User: My target is thiosulfate:glutathione sulfurtransferase: MAGAPTVSLPELRSLLASGRARLFDVRSREEAAAGTIPGALNIPVSELESALQMEPAAFQALYSAEKPKLEDEHLVFFCQMGKRGLQATQLARSLGYTGARNYAGAYREWLEKES
My starting antibody Fv is: VH: EVQLVESGGGLVQPGGSLRLSCAASGFTFSDFIMNWVRQAPGKGLEWVGEISIEAGDYTTHYAESVKGRFTISRDDSKNSLYLQMNSLKTEDTAVYYCAREELPILPGGKPDPDTDPWGQGTTVTVSS VL: DIVMTQTPLSLSVTPGQPASISCKSSQSLVQGDGKDVLNWVLQKPGQSPQRLIYEATKRASGVPDRFSGSGSGTDFTLKISRVEAEDVGVYYCMQSIDTTTFGQGTKLEIK

Predicted complex (target, then binder):
């Protein structure tokens, strides 16, 4: 009866400091352009399914980053307040990315505490 | 067929408390974020708050006007949504609607053109 | 919060004439692939709200084709090509990207 796997802010800090997480901002391009968590790759949630199903070379061409592998751990999705991040995590897990996790505190929490 | 039926409205004095219920049927209740929306007499629709599903740790969000006084909860085994209202004020007088989010929190969810996501409402009157 | 601003707040229309209602959002409602998450809702006198338009342009089942939605980004319009007596009520635009917000409502009356 577990909810979607989550990551807390303290754990996220630890993962980022050690370089162990890949961070995905699933907000709109306009939102991400106005500010995001350092190192995050922006993939709006509405195009995430297509992004995760495309060939790795196409992903690299479109997003200028390596497509995540199915076995990758700590694929962290976040949005502004948590709704889109939950959608993204559920979607990624349904596609076989069992390392997908939701930063439920989202960008609102990050701004409040990490500014 | 989707149905949302609110109950528990009534007359209460300022400072009092009231608990509203919304019984859901005709859809997989546990897959949907649920909302409370209210409408004061002669006024427009005002969002009150929402509650996420189990996968989202039942996280809630509230309009600033009710934060700290209202609590949303749900019981997925009973297909029921609740609104606990404390420290009621006269400006809380309204018809309260239960509303389902358009999309389930599932991969590939799409709006259903055939389903109206609104309940029928229950009236809360806060008056001396 | 995303602020939704409707104009006009009141319309008085002769039966058979067109009506147009504007809704502006404080930020873009476009999600990837170009879809706008904007709904139009009608509340007829004495009734609960009912959905008219979803995804900015798509009619809910049973909504007459004289109703149409248009617009994208931050600017949206609901049009009624020929107003009928049954169209009286209050029209709201709304969005639910993060939390839900509504426009102020536009009251449509027959004159």
């Amino acid at each position: 009866m577990a909810g979607a796997p989550t990551v807390s802010l303290p754990e996220l800090r630890s993962l980022l400091a050690s370089g162990r997480a890949r961070l995905f901002d699933v907000r709109s391009r306009e939102e991400a352009a106005a500010g995001t968590i350092p190192g995050a790759l922006n993939i709006p949630v509405s195009e995430l399914e297509s992004a995760l199903q495309m060939e790795p070379a196409a992903f690299q061409a479109l997003y200028s980053a390596e497509k995540p592998k199915l076995e990758d751990e700590h694929l962290v999705f976040f949005c502004q307040m948590g709704k889109r991040g939950l959608q993204a995590t559920q979607l990624a897990r349904s596609l076989g990315y069992t390392g997908a996790r939701n930063y439920a505190g989202a960008y609102r929490e990050w701004l409040e505490k990490e500014s | 067929e989707v149905q949302l039926v609110e109950s528990g409205g009534g007359l209460v004095q300022p400072g009092g408390s009231l608990r509203l219920s919304c019984a859901a049927s005709g859809f997989t209740f546990s897959d949907f974020i649920m909302n409370w929306v209210r409408q004061a007499p002669g006024k427009g629709l005002e969002w009150v708050g929402e509650i996420s599903i189990e996968a989202g740790d039942y996280t809630t969000h509230y309009a600033e006007s009710v934060k700290g006084r209202f609590t949303i909860s749900r019981d997925d085994s009973k297909n029921s949504l609740y609104l606990q209202m404390n420290s009621l004020k006269t400006e809380d007088t309204a018809v309260y609607y239960c509303a389902r989010e358009e999309l389930p929190i599932l991969p590939g969810g799409k709006p259903d053109p055939d389903t109206d996501p609104w309940g029928q409402g229950t009236t809360v009157t806060v008056s001396s | 919060d995303i602020v939704m601003t409707q104009t006009p707040l009141s319309l008085s229309v002769t039966p058979g004439q067109p009506a147009s209602i504007s809704c502006k959002s404080s930020q873009s409602l476009v999600q990837g692939d170009g879809k706008d998450v904007l709904n139009w809702v009608l509340q007829k006198p004495g009734q609960s709200p009912q959905r008219l338009i979803y995804e900015a342009t798509k009619r809910a089942s049973g909504v007459p084709d004289r109703f149409s939605g248009s617009g994208s980004g931050t600017d949206f319009t609901l049009k009624i090509s020929r107003v009928e007596a049954e169209d009286v009520g209050v029209y709201y635009c709304m969005q639910s990207i993060d939390t839900t917000t509504f426009g102020q409502g536009t009251k449509l009356e027959i004159k």
How does it sit?

Advisor: HC and LC mark the binder's heavy and light chains, each numbered sequentially; unprefixed residues are the target's. HC E50 and HC E101 form salt bridges with K83, and LC D98 with R84, while the third heavy-chain loop covers L86, Q87 and L91. All structures and binding changes here are computed predictions, not measurements. Each mutant is compared with the template, the best design so far.

User: HC G56 grazes L86 and HC D57 grazes T6. LC D98 also hydrogen-bonds with K83, and LC T99 rests on M81. If I introduce HC G56->D/HC D57->E/LC D98->G/LC T99->I, does binding go down?

Advisor: Yes, predicted binding drops sharply. No reliable binding mode emerges. Removing R84's acidic partner may contribute, though no substitution is isolated.

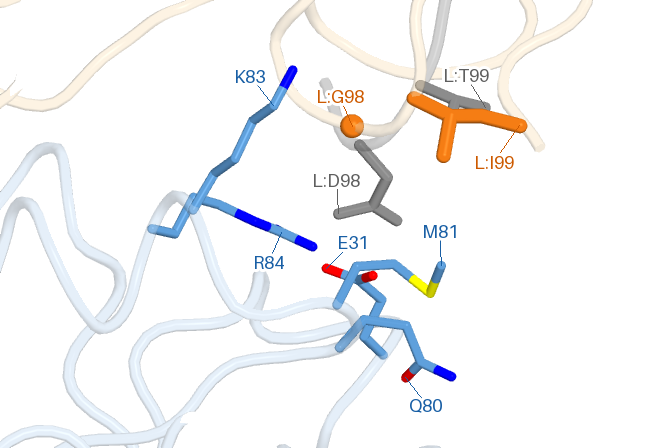
LC D98->G/LC T99->I near M81, K83 and R84, with old side chains gray, new ones orange and target residues blue. Here and below, any dashes link polar atoms that lie close in one sampled model; only those that persist from model to model count as bonds in the text.

User: HC I105 lies against L86 and Q87, LC V30 brushes S28, and LC D33 brushes S46. Is HC I105->L/LC V30->L/LC D33->N likely to hurt the interaction?

Advisor: Yes, it is predicted to hurt badly. HC L105 keeps both contacts and LC N33 gains a backbone hydrogen bond with S46, but LC I97 and LC T99 lose their packing against R84 and M81. These changes hardly explain so large a drop.

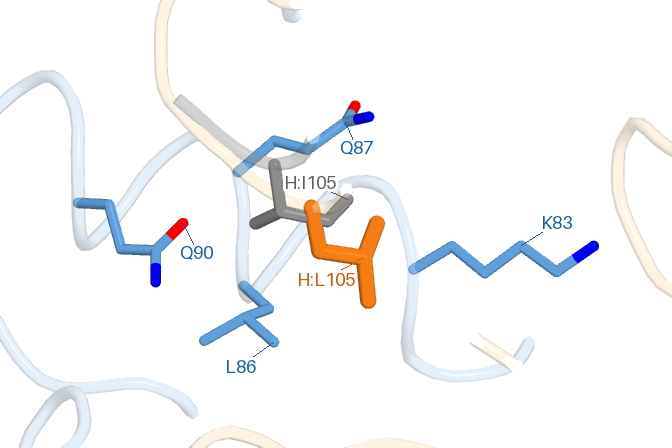
HC I105->L beside L86, Q87 and Q90.

User: HC S52 skims L86, and LC Q31 skims S46 and R84. Does HC S52->N/HC I105->L/LC Q31->D/LC D33->R make this a better binder?

Advisor: Yes, in the prediction it does, and this becomes the template. The binder repositions, and LC D31 hydrogen-bonds to Q87. HC L105 covers L86, while HC N52 and LC R33 make only glancing contact. A carboxylate suits Q87's amide, which may help, but the credit belongs to the whole set.

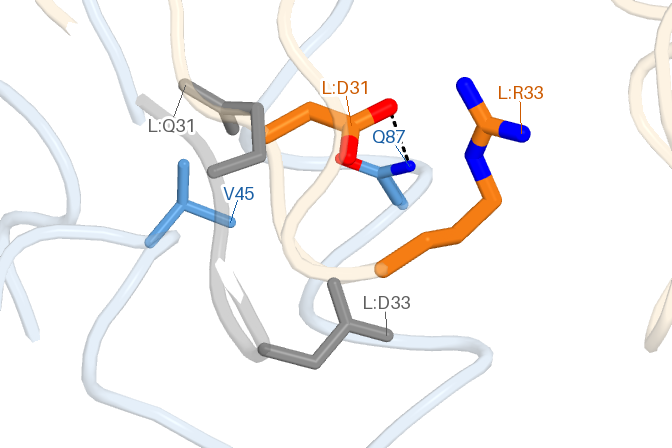
LC Q31->D/LC D33->R near V45 and Q87, with the old binder overlaid on the new pose.

User: HC E54 has no lasting contact, and HC P107 just reaches A2. How does binding shift, if at all, with HC E54->L/HC P107->I?

Advisor: Predicted binding shifts upward, and both substitutions carry forward. HC L54 remains unengaged, HC I107 settles against Q90 and S94, and HC A55 gains a backbone hydrogen bond with N102. Isoleucine plausibly covers the target's helix better than proline.

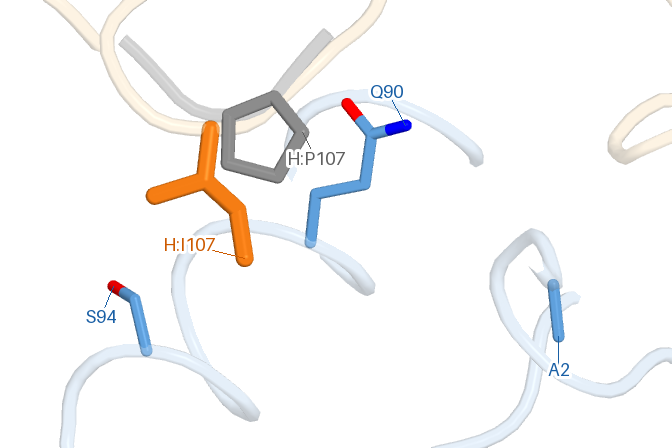
HC P107->I with A2, Q90 and S94.

User: LC V30 now rests on S46, and LC D31 bonds to Q87. If I introduce LC V30->L/LC D31->Q, does binding go down?

Advisor: Yes, modelled binding drops. Both new residues only graze the target, and LC G32 also loses its Q87 hydrogen bond. The lost Q87 bonds apparently outweigh a new salt bridge between LC R33 and E49.

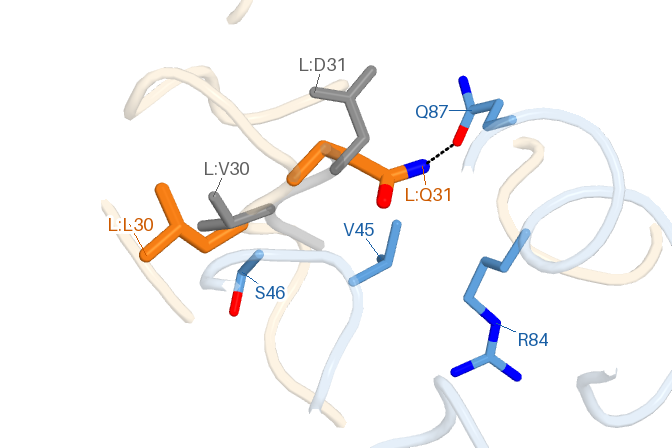
LC V30->L/LC D31->Q near S46, R84 and Q87.

User: HC I33 leans on K83, LC S96 shares a backbone hydrogen bond with it, and HC G56 skims L86, N102 and A104. Is HC I33->W/HC G56->L/LC V30->L/LC S96->E likely to hurt?

Advisor: Yes, it is expected to hurt. The K83 contacts persist, but HC I53 leaves L86 and HC A55 loses its N102 bond. Replacing flexible glycine may disturb that loop.

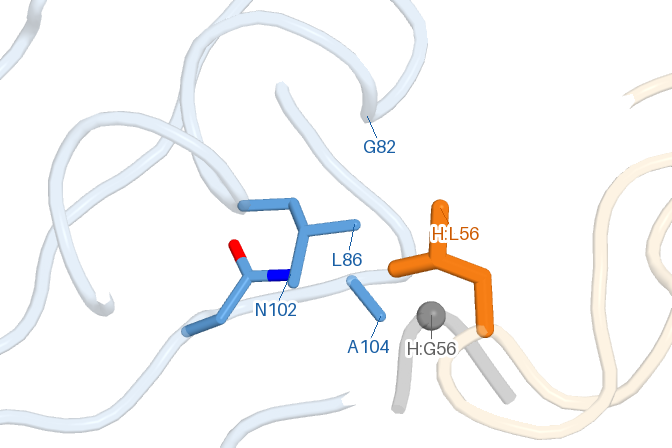
HC G56->L near L86, N102 and A104.

User: With HC I33 against K83 and LC G32's backbone bonded to Q87, does HC I33->N/LC G32->T make a better binder?

Advisor: No, a much worse one, by prediction. The pose moves, HC N33 scarcely reaches K83, and LC T32 presses against V45, Q87 and L91 without the hydrogen bond. Lysine's hydrocarbon stem may prefer a nonpolar neighbor, and threonine may crowd the helix.

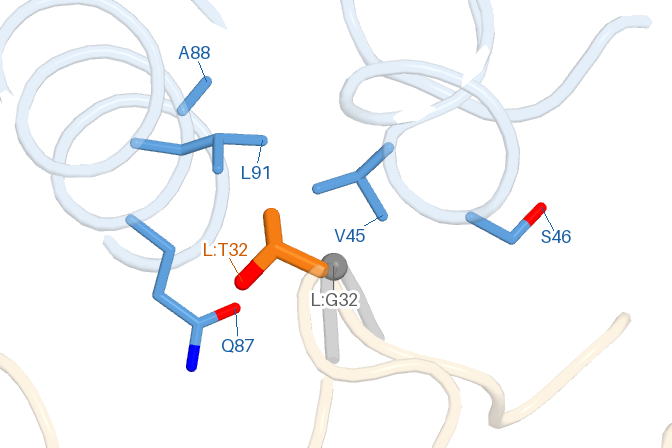
LC G32->T among V45, Q87 and L91.

User: HC D57 hydrogen-bonds to T6 and touches A104, while HC L105 covers L86. How does binding shift with HC G56->A/HC D57->N/HC L105->P/LC V30->L?

Advisor: Computed binding shifts downward. HC P105 still covers L86, but HC N57 only brushes T6, and HC A55 loses its N102 bond. Neutral asparagine may accept threonine's hydrogen bond less well than aspartate.

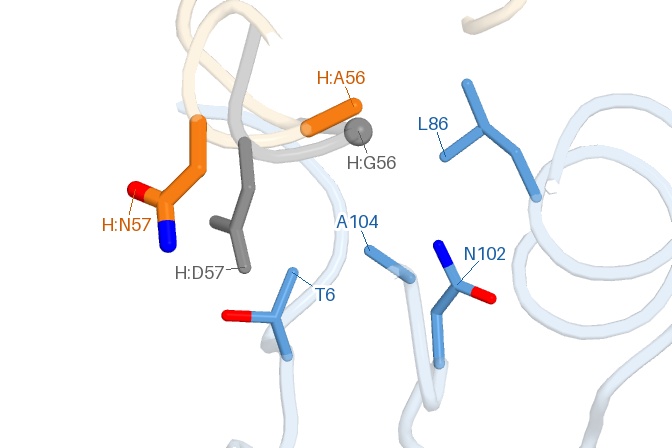
HC G56->A/HC D57->N near T6, N102 and A104.

User: LC V30 sits against S46, and LC D36 has no stable contact. If I introduce LC V30->L/LC D36->Y, does binding go down?

Advisor: No, predicted binding holds steady, and the template stays. LC L30 still meets S46 and LC Y36 engages nothing, which probably explains the indifference.

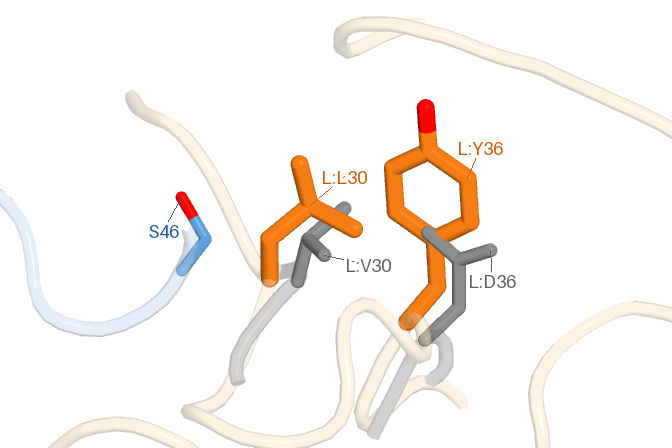
LC V30->L/LC D36->Y with S46.

User: HC E50 pairs with K83, LC R33 grazes Q87, and LC D98 sits near the similarly charged E31. Is HC E50->R/LC R33->Y/LC D98->R likely to hurt?

Advisor: Yes, the predicted damage is severe. The binder finds no dependable placement. Arginines replacing acids near K83 and R84 probably bring repulsion that outweighs any relief at E31.

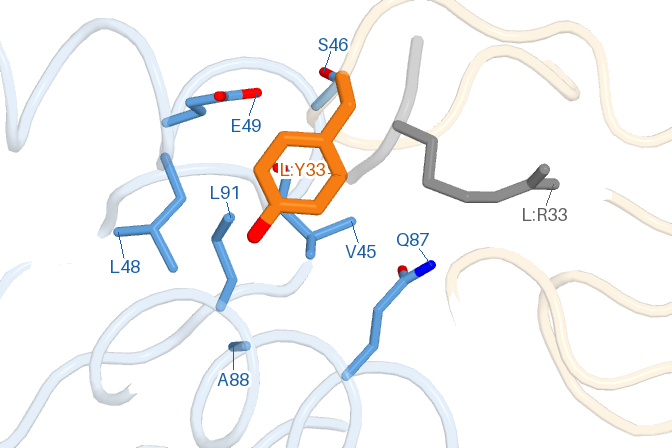
LC R33->Y near E49, Q87 and L91, with the mutant overlaid on the template's pose.

User: HC D116 has no persistent contact, LC V30 meets S46, and LC I97 lies against R84. Does HC D116->G/LC V30->L/LC I97->L make a better binder?

Advisor: Yes, it is predicted to, and all three join the template. LC L97 stays on R84, LC L30 skims V45 and S46, and HC G116 remains unengaged. HC E50 adds packing against K83, but the contacts offer no clear cause.

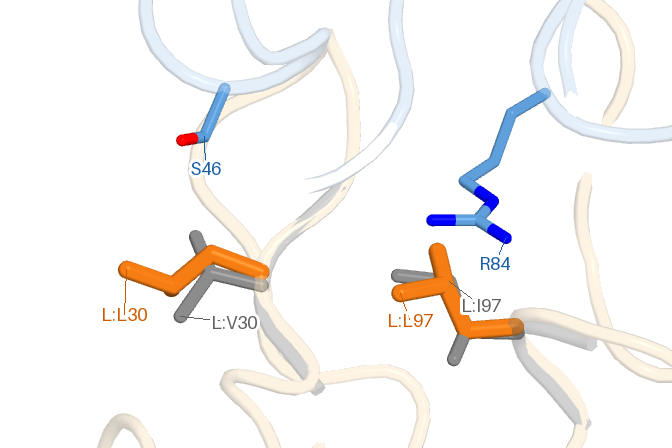
LC V30->L/LC I97->L with S46 and R84.

User: HC G56 still skims A104, HC P104 makes a backbone hydrogen bond with Q87, and HC I107 rests on Q90. How does binding shift with HC G56->A/HC P104->H/HC I107->F?

Advisor: It shifts downward in the prediction. The new residues keep those contacts, but HC E50 loses packing against K83, and HC D57 against A104. Added bulk may unsettle other parts of the interface.

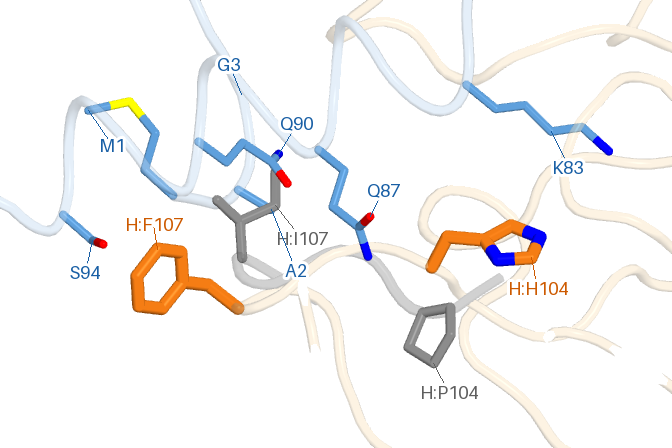
HC P104->H/HC I107->F near K83, Q87 and Q90.

User: HC D57 bonds to T6, HC L103 flanks K83, and LC L97 flanks R84. If I introduce HC D57->Y/HC L103->H/LC L97->Q, does binding go down?

Advisor: Yes, modelled binding drops steeply. LC Q97 keeps R84, but HC Y57 and HC H103 disengage, and HC P104 loses its Q87 bond. The rings seem poor replacements for a compact acid at T6 and aliphatic cover on K83.

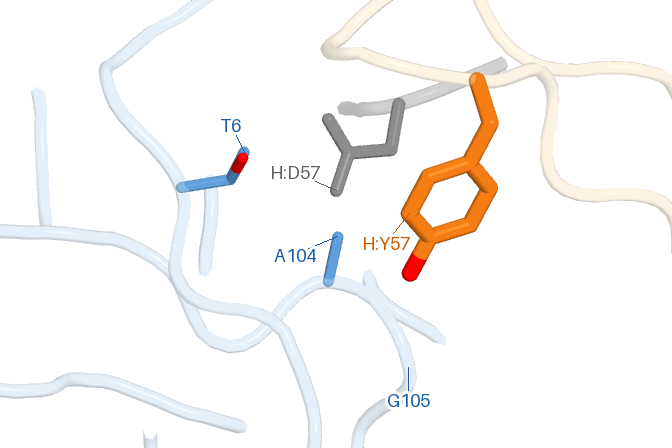
HC D57->Y near T6 and A104.

User: HC A55 touches G3, while HC P104, HC L106 and LC S96 make backbone hydrogen bonds with Q87, Q90 and K83, respectively. Is HC A55->L/HC P104->S/HC L106->W/LC S96->W likely to hurt?

Advisor: Yes, it is expected to hurt greatly. The binder moves and those bonds vanish. HC L55 lands on G82, L86 and A104, and HC W106 on K83 and Q87. The larger side chains probably cannot fit the template's arrangement.

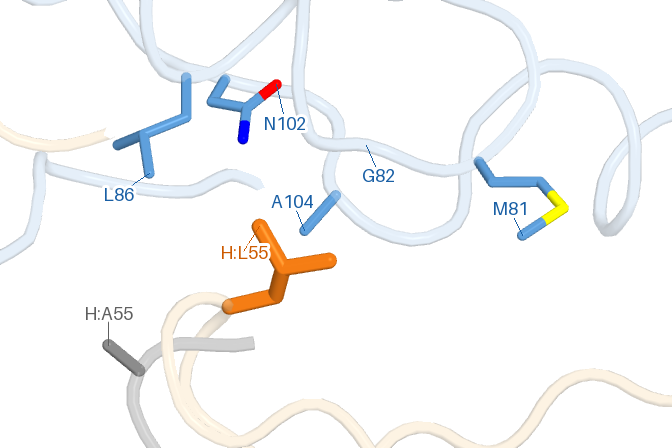
HC A55->L near G82, L86 and A104, with the old binder overlaid on the new pose.

User: HC I107 meets Q90, LC L30 skims V45 and S46, and LC D31 bonds to Q87. Does HC I107->D/LC L30->H/LC D31->T make a better binder?

Advisor: No, a worse one, as computed. HC D107 leaves Q90, LC H30 grazes S46, and LC T31 holds Q87 only through a backbone bond. Reduced packing along the helix is a plausible cause.

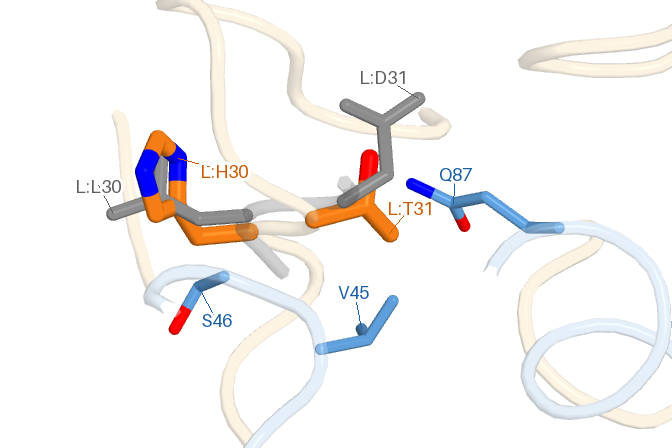
LC L30->H/LC D31->T near V45, S46 and Q87.

User: Which design comes out best?

Advisor: The one carrying HC S52->N/HC E54->L/HC I105->L/HC P107->I/HC D116->G and LC V30->L/LC Q31->D/LC D33->R/LC I97->L. Its interface is confidently modelled, and its predicted binding is far better than the start's.
Its sequence is: VH: EVQLVESGGGLVQPGGSLRLSCAASGFTFSDFIMNWVRQAPGKGLEWVGEINILAGDYTTHYAESVKGRFTISRDDSKNSLYLQMNSLKTEDTAVYYCAREELPLLIGGKPDPDTGPWGQGTTVTVSS VL: DIVMTQTPLSLSVTPGQPASISCKSSQSLLDGRGKDVLNWVLQKPGQSPQRLIYEATKRASGVPDRFSGSGSGTDFTLKISRVEAEDVGVYYCMQSLDTTTFGQGTKLEIK

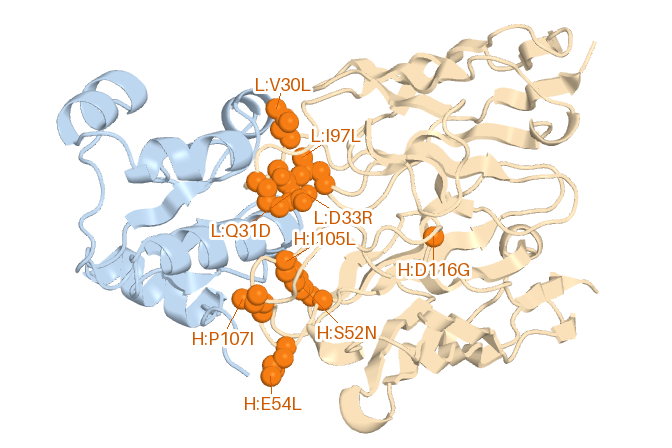
The final complex, with the target pale blue, the binder pale orange and side chains differing from the start as orange spheres.

User: What does this target want from a binder?

Advisor: The predictions favor acids facing K83 and R84, at HC E50, HC E101 and LC D98, with aliphatic cover from HC I33, HC L103 and LC L97. They favor nonpolar HC I53, HC L105, HC L106 and HC I107 along L86, Q90 and L91, and short hydrogen-bond acceptors at LC D31 for Q87 and HC D57 for T6. HC H61 and LC T99 hold M81.

They disfavor removing or reversing those acids, enlarging HC A55, HC G56 or LC G32, and making the nonpolar contacts polar. Because every mutant combines substitutions, each single-position preference remains an inference.